A nanobody against a MoaB/Mog domain protein

The site on this MoaB/Mog domain-containing protein from Thermoproteota poses a problem of mixed chemistry. Its largely helical surface sets aliphatic and aromatic side chains among acidic and basic ones, so a binder must cover nonpolar surface without leaving charged groups buried and unpaired.

Target sequence: MARWGLVVTSDRVKADPSLDRITPALRRMLAENGHELAYAAVAGNDPVEILYRLAEALYKGAEVVLVTGGTGPSPRDVSADLAARLCDRVLPGVGEEFRRRSLEQGVANAVLSRAMACSFRDRLIVVSPGNPDAAKLMAELLLGVVDHALHQLRGHRHGER

Starting nanobody (VHH): EVQLLESGGGEVQPGGSLRLSCAASGFTISENMMSWYRQAPGKQREWVSVILPNGITMYAESVKGRFTISRDNAKNTLYLQMSSLRAEDTAVYYCVRWAFIESPSPYGPKAYWGQGTLVTVKP

All structures and binding outcomes here are computed predictions, not experimental measurements. Numbering runs sequentially along each chain and follows no antibody scheme.

The starting design is the first lead. Its framework residues Y37 and W47 meet target D46, P47 and V48, its CDR2 reaches target R85, and its CDR3 lies along the target helix bearing Y52, R53 and K60. All substitutions are in the binder.

Trial 1. I101->G/E102->P alters CDR3 residues that both form backbone hydrogen bonds with target K60. Relative to the current lead, predicted affinity is raised, and the pair is carried forward. G101 keeps its bond, P102 only grazes target K60, and binder S105 loses its bond to target R53. These contacts do not explain the gain.

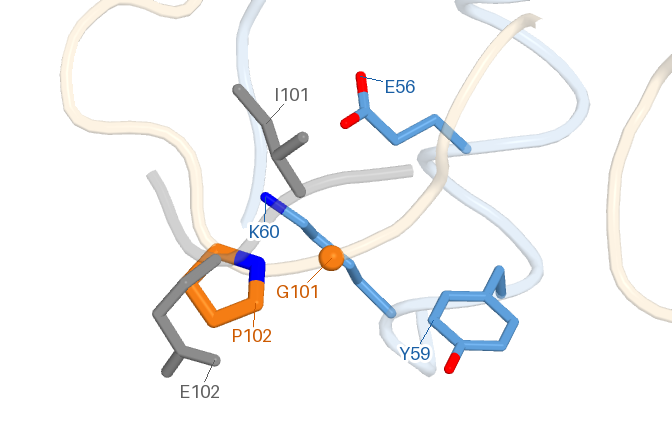
I101->G/E102->P beside target E56, Y59 and K60, with old side chains gray, new ones orange and target residues blue. In every panel, a dashed line is a polar contact in that particular model; some don't hold up in repeat predictions, and the text doesn't count them.

Trial 2. G101->V/P102->E/S105->D revisits the positions beside target K60 and replaces a serine that has no steady contact. The modelled binder is likely far tighter and becomes the current lead. V101 only brushes target E56 and K60, but E102 and D105 make backbone hydrogen bonds with target K60 and R53, respectively. Binder P104 settles against target Y39, E56 and K60, while binder G108 loses its bond to target R53. Acidic residues plausibly suit these basic neighbors, although no substitution can be credited alone.

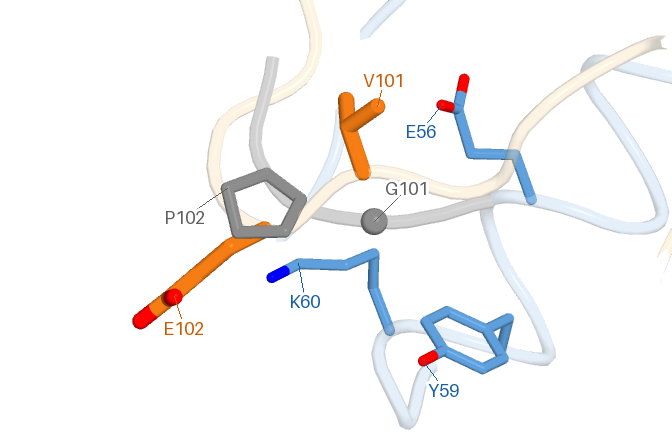
G101->V/P102->E beside target E56, Y59 and K60.

Trial 3. E102->Y/P104->Q replaces the glutamate bonded to target K60 and the proline resting on target Y39, E56 and K60. The model says this greatly weakens the interface. Neither new residue holds a contact, and binder D105 and P106 lose their bonds to target R53. Removing a charge and a rigid ring together probably unseats this stretch of CDR3.

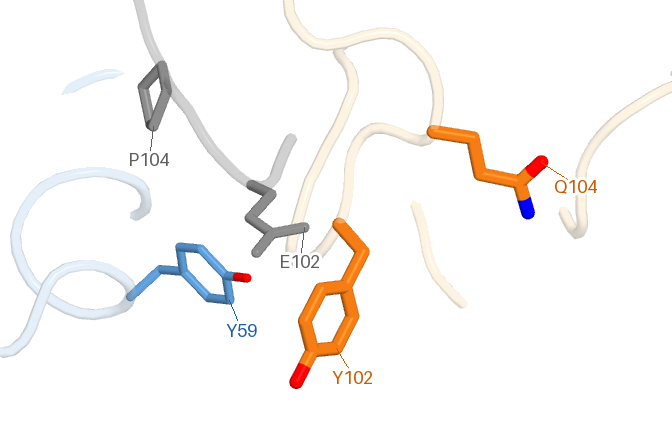
E102->Y/P104->Q near target Y59, with the old binder laid onto the new pose.

Trial 4. V50->A/D105->G trims a CDR2 valine touching target V48 and L51, along with the aspartate bonded to target R53. This variant is predicted to bind far worse. It cannot be placed reliably on the target, so lost nonpolar packing and a slacker CDR3 are only possible causes.

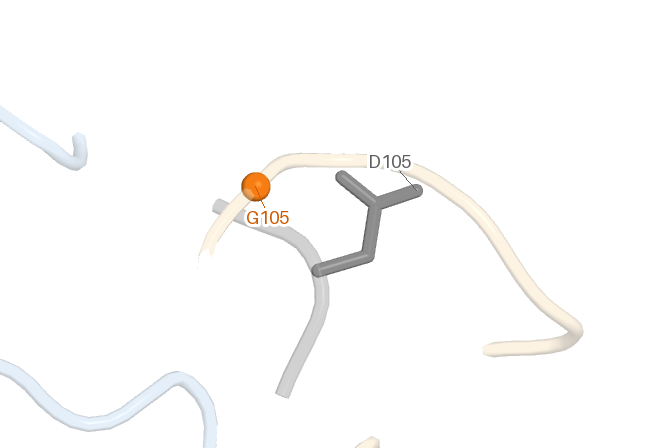
D105->G, with the old binder laid onto the new pose and no target residue close enough to draw.

Trial 5. F100->Y/K110->R adds a hydroxyl to the ring lying against target Y52, A55, E56 and Y59, and replaces a lysine that has a backbone hydrogen bond with target Y52. The predicted outcome is a large loss of affinity. Y100 retains only target Y52. R110 bonds to that tyrosine and lies against it, but comes close to target R53. A poorly accommodated hydroxyl and repulsion between positive charges may both contribute.

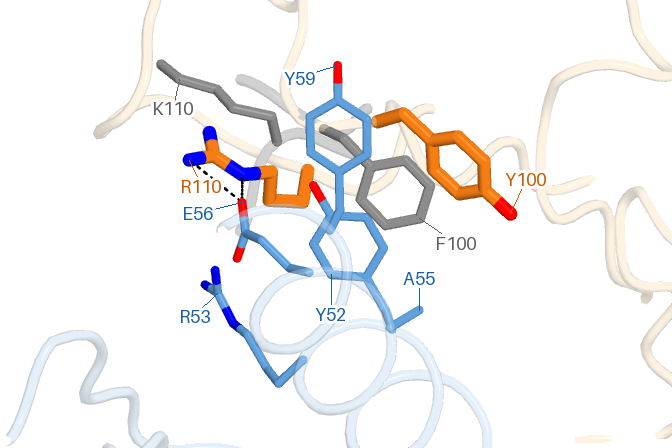
F100->Y/K110->R among target Y52, R53, A55, E56 and Y59.

Trial 6. Consider L52->K/I56->L, at CDR2 positions that touch target L51 and L86, respectively. Relative to the current lead, computed affinity is sharply lowered. No dependable binding geometry emerges. A charge beside target L51 would plausibly be costly, although the altered branching at binder position 56 may also matter.

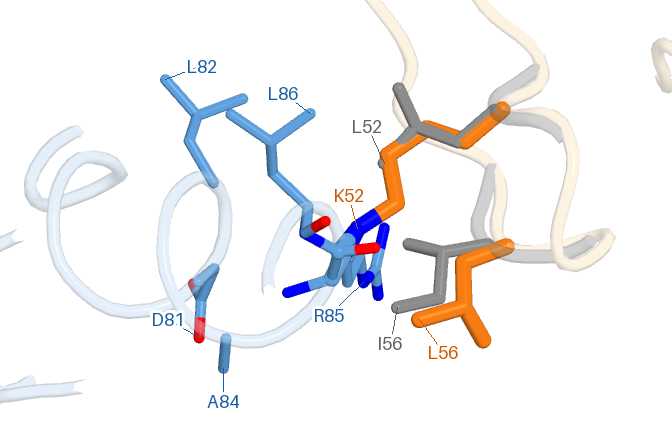
L52->K/I56->L near target L82, R85 and L86, with the old binder laid onto the new pose.

Trial 7. A99->V/P109->Y enlarges an alanine that has a backbone hydrogen bond with target Y52 and a proline lying on target Y52 and R53. The modelled binder is likely looser than the current lead. V99 keeps the bond, Y109 meets target E49 and Y52, and binder G108 regains a bond to target R53. The contacts offer no clear cause, though added bulk may strain the loop.

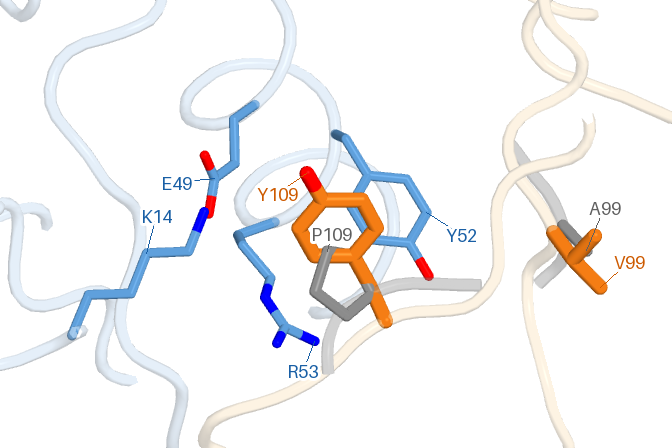
A99->V/P109->Y beside target K14, E49, Y52 and R53.

Trial 8. L52->F/F100->M changes the leucine on target L51 and the ring spanning target Y52, A55, E56 and Y59. According to the model, the interface is much weaker. Binder F52 adds contact with target A55, but M100 no longer reaches target E56, and binder V50, P104 and P109 each lose some packing. A flexible thioether may be a poor replacement for the flat ring, or the larger CDR2 residue may displace its neighbors.

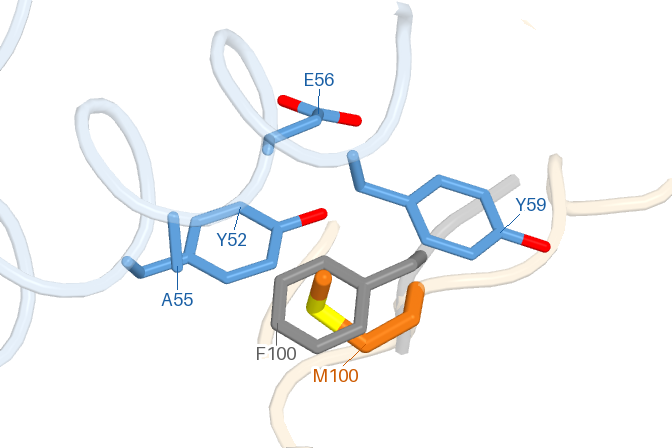
F100->M against target Y52, A55, E56 and Y59.

Trial 9. G108->R/K110->N replaces a glycine that skims target R53 and the lysine bonded to target Y52. This variant is expected to bind better and becomes the current lead. R108 remains peripheral, N110 keeps the backbone bond, and binder P109 trades contact with target R53 for target E49. Removing the charge at position 110 may ease repulsion from target R53, or replacing glycine may steady the loop.

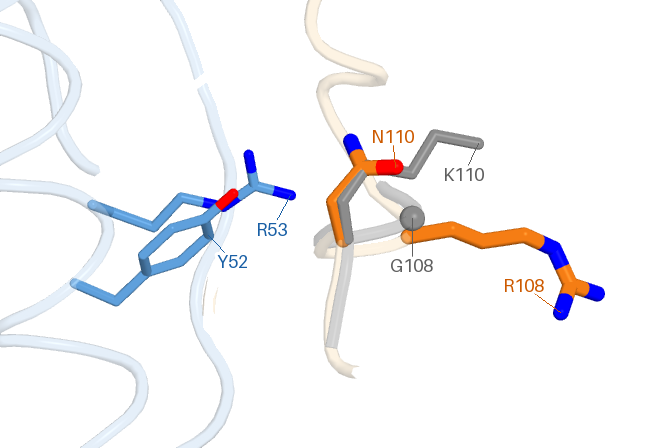
G108->R/K110->N beside target Y52 and R53.

Trial 10. S35->D/D105->N charges a CDR1 position in light contact with target V48 and neutralizes the aspartate bonded to target R53. The prediction is a large loss of affinity. The complex has no trustworthy geometry, but a carboxylate beside a nonpolar valine and the loss of one near an arginine could each be unfavorable.

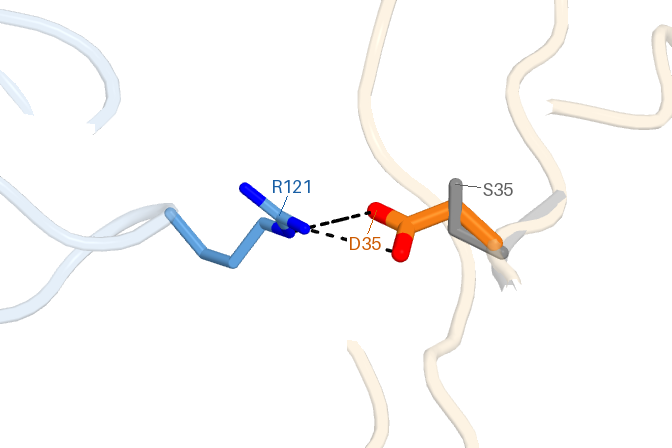
S35->D near target R121, with the old binder laid onto the new pose.

Trial 11. F100->S/D105->L/R108->K removes the ring on the target helix, the aspartate bonded to target R53 and the arginine grazing that same residue. Against the current lead, predicted affinity is greatly lowered. None of the new residues keeps a steady contact, and binder V50 and L52 leave target L51. The disruption probably reflects the loss of the ring, the acid or both.

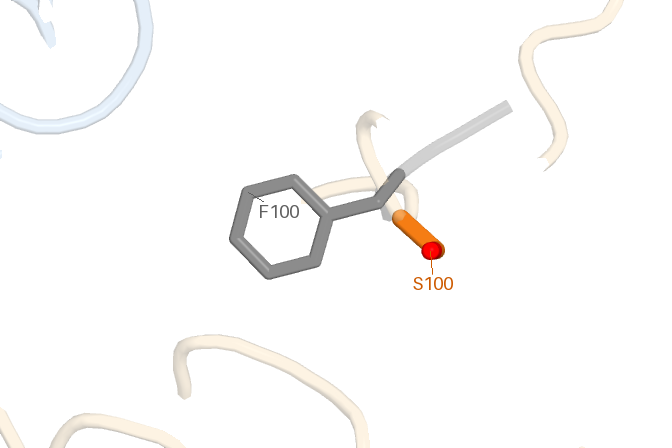
F100->S, with the old binder laid onto the new pose and no target residue near enough to draw.

Trial 12. N54->L/A99->P/R108->P alters the alanine bonded to target Y52, together with residues at the fringe of target F120 and R53. The binder is computed to be looser than the current lead. L54 stays marginal, while P99 and P108 form backbone hydrogen bonds with target Y52 and R53, respectively. Binder N110 loses its bond to target Y52, perhaps because the prolines reshape CDR3.

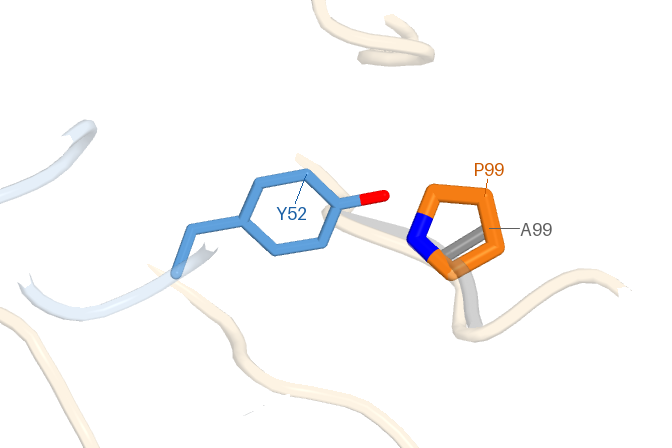
A99->P beside target Y52.

Trial 13. M33->I/V101->P/R108->K changes the CDR1 methionine covering target V48, L51 and Y52, plus CDR3 residues lightly touching target E56, K60 and R53. The model finds the interface weakened. I33 merely grazes target A55, P101 gains a backbone bond with target K60, and K108 stays peripheral. Binder Y37 loses its hydrogen bond to target D46 and its packing there and on target V48, which may account for part of the decline.

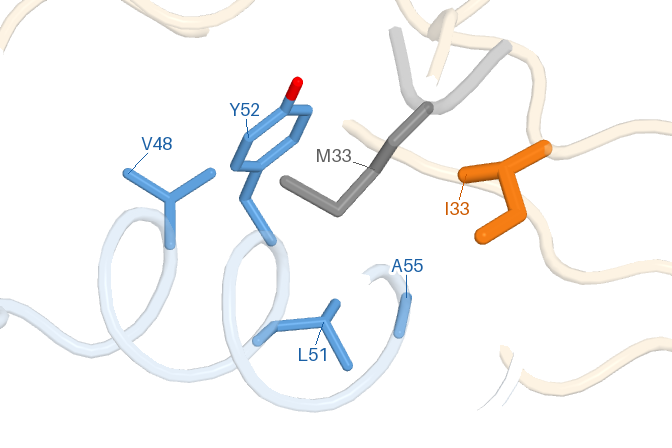
M33->I among target V48, L51, Y52 and A55.

Trial 14. V101->P/R108->P replaces the valine at the edge of target E56 and K60 and the arginine at the edge of target R53. The variant is predicted to bind much worse. Its position on the target is uncertain. Since the original contacts are slight, a restricted loop backbone is a likelier cause than lost side-chain packing.

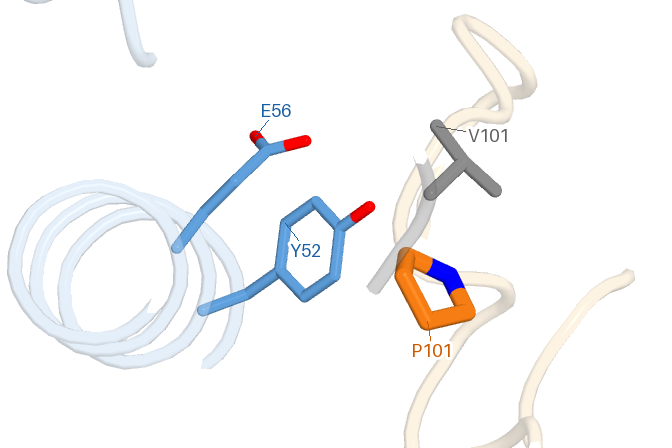
V101->P near target Y52 and E56.

Trial 15. M33->V/P109->N shortens the methionine on target V48, L51 and Y52 and replaces the proline on target E49 and Y52. The predicted outcome is essentially no change in affinity, and the current lead stays. V33 keeps only target Y52, and N109 makes glancing contacts. Binder N110 loses its bond to target Y52, but binder R108 bonds to target R53 and binder P104 regains target Y39, so gains may offset losses.

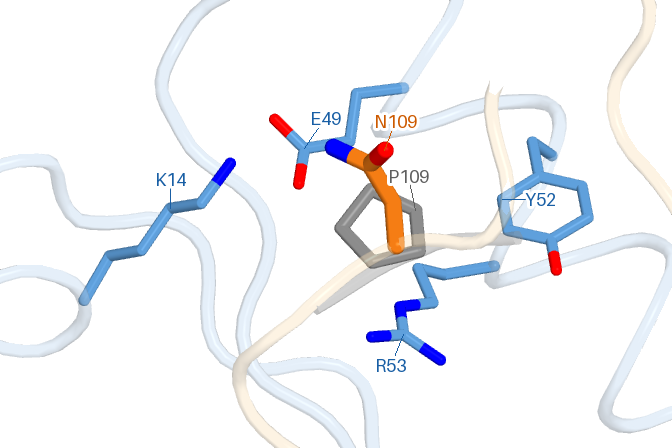
P109->N beside target K14, E49, Y52 and R53.

Trial 16. Consider W98->F/A99->I, which shrinks the ring on target V48, E49 and Y52 and enlarges the alanine bonded to target Y52. Relative to the current lead, predicted affinity is lowered. I99 keeps the bond, but F98 loses target E49, binder V50 leaves target L51, and binder P106 loses its bond to target R53. Reduced aromatic coverage or crowding at position 99 could be responsible.

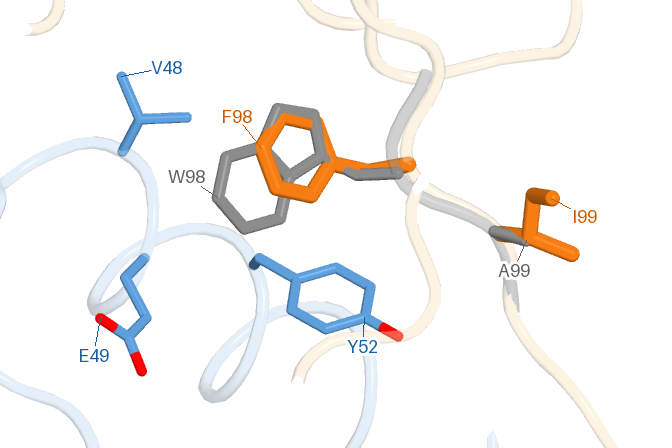
W98->F/A99->I beside target V48, E49 and Y52.

The best design in the series is that of trial 9. It differs from the start by I101->V/S105->D/G108->R/K110->N and is predicted to bind far better, with a confidently modelled interface.

Final sequence: EVQLLESGGGEVQPGGSLRLSCAASGFTISENMMSWYRQAPGKQREWVSVILPNGITMYAESVKGRFTISRDNAKNTLYLQMSSLRAEDTAVYYCVRWAFVESPDPYRPNAYWGQGTLVTVKP

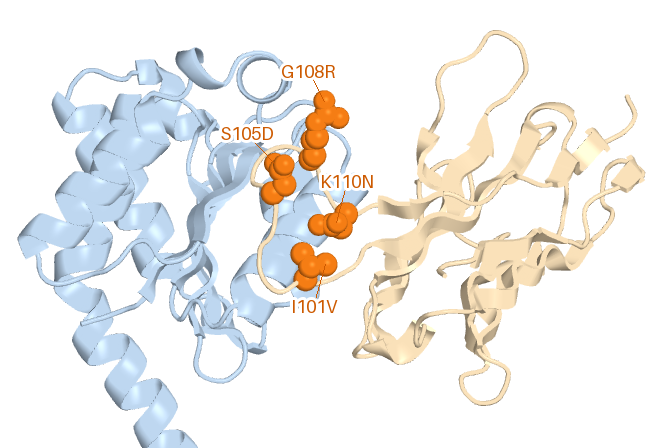
The whole final complex, with the target pale blue, the binder pale orange and side chains that differ from the start as orange spheres.

The predictions favor nonpolar coverage of target V48, L51 and Y52, supplied by binder M33, W47, V50, L52, M58 and W98, with phenylalanine at binder position 100 extending along the helix to target Y59. At the margins, binder Y37 and T57 hydrogen-bond to target D46 and R85. In CDR3 they favor acidic residues at 102 and 105, near target K60 and R53, with proline at 104, a small alanine at 99, and arginine at 108 paired with neutral asparagine at 110.

Binder positions 33 and 109 tolerate valine and asparagine together. The predictions disfavor variants that replace F100 or D105, put charge at 35 or 52 beside the nonpolar patch, or introduce proline at 99, 101 or 108. Because every trial combines substitutions, these preferences for individual positions remain inferences.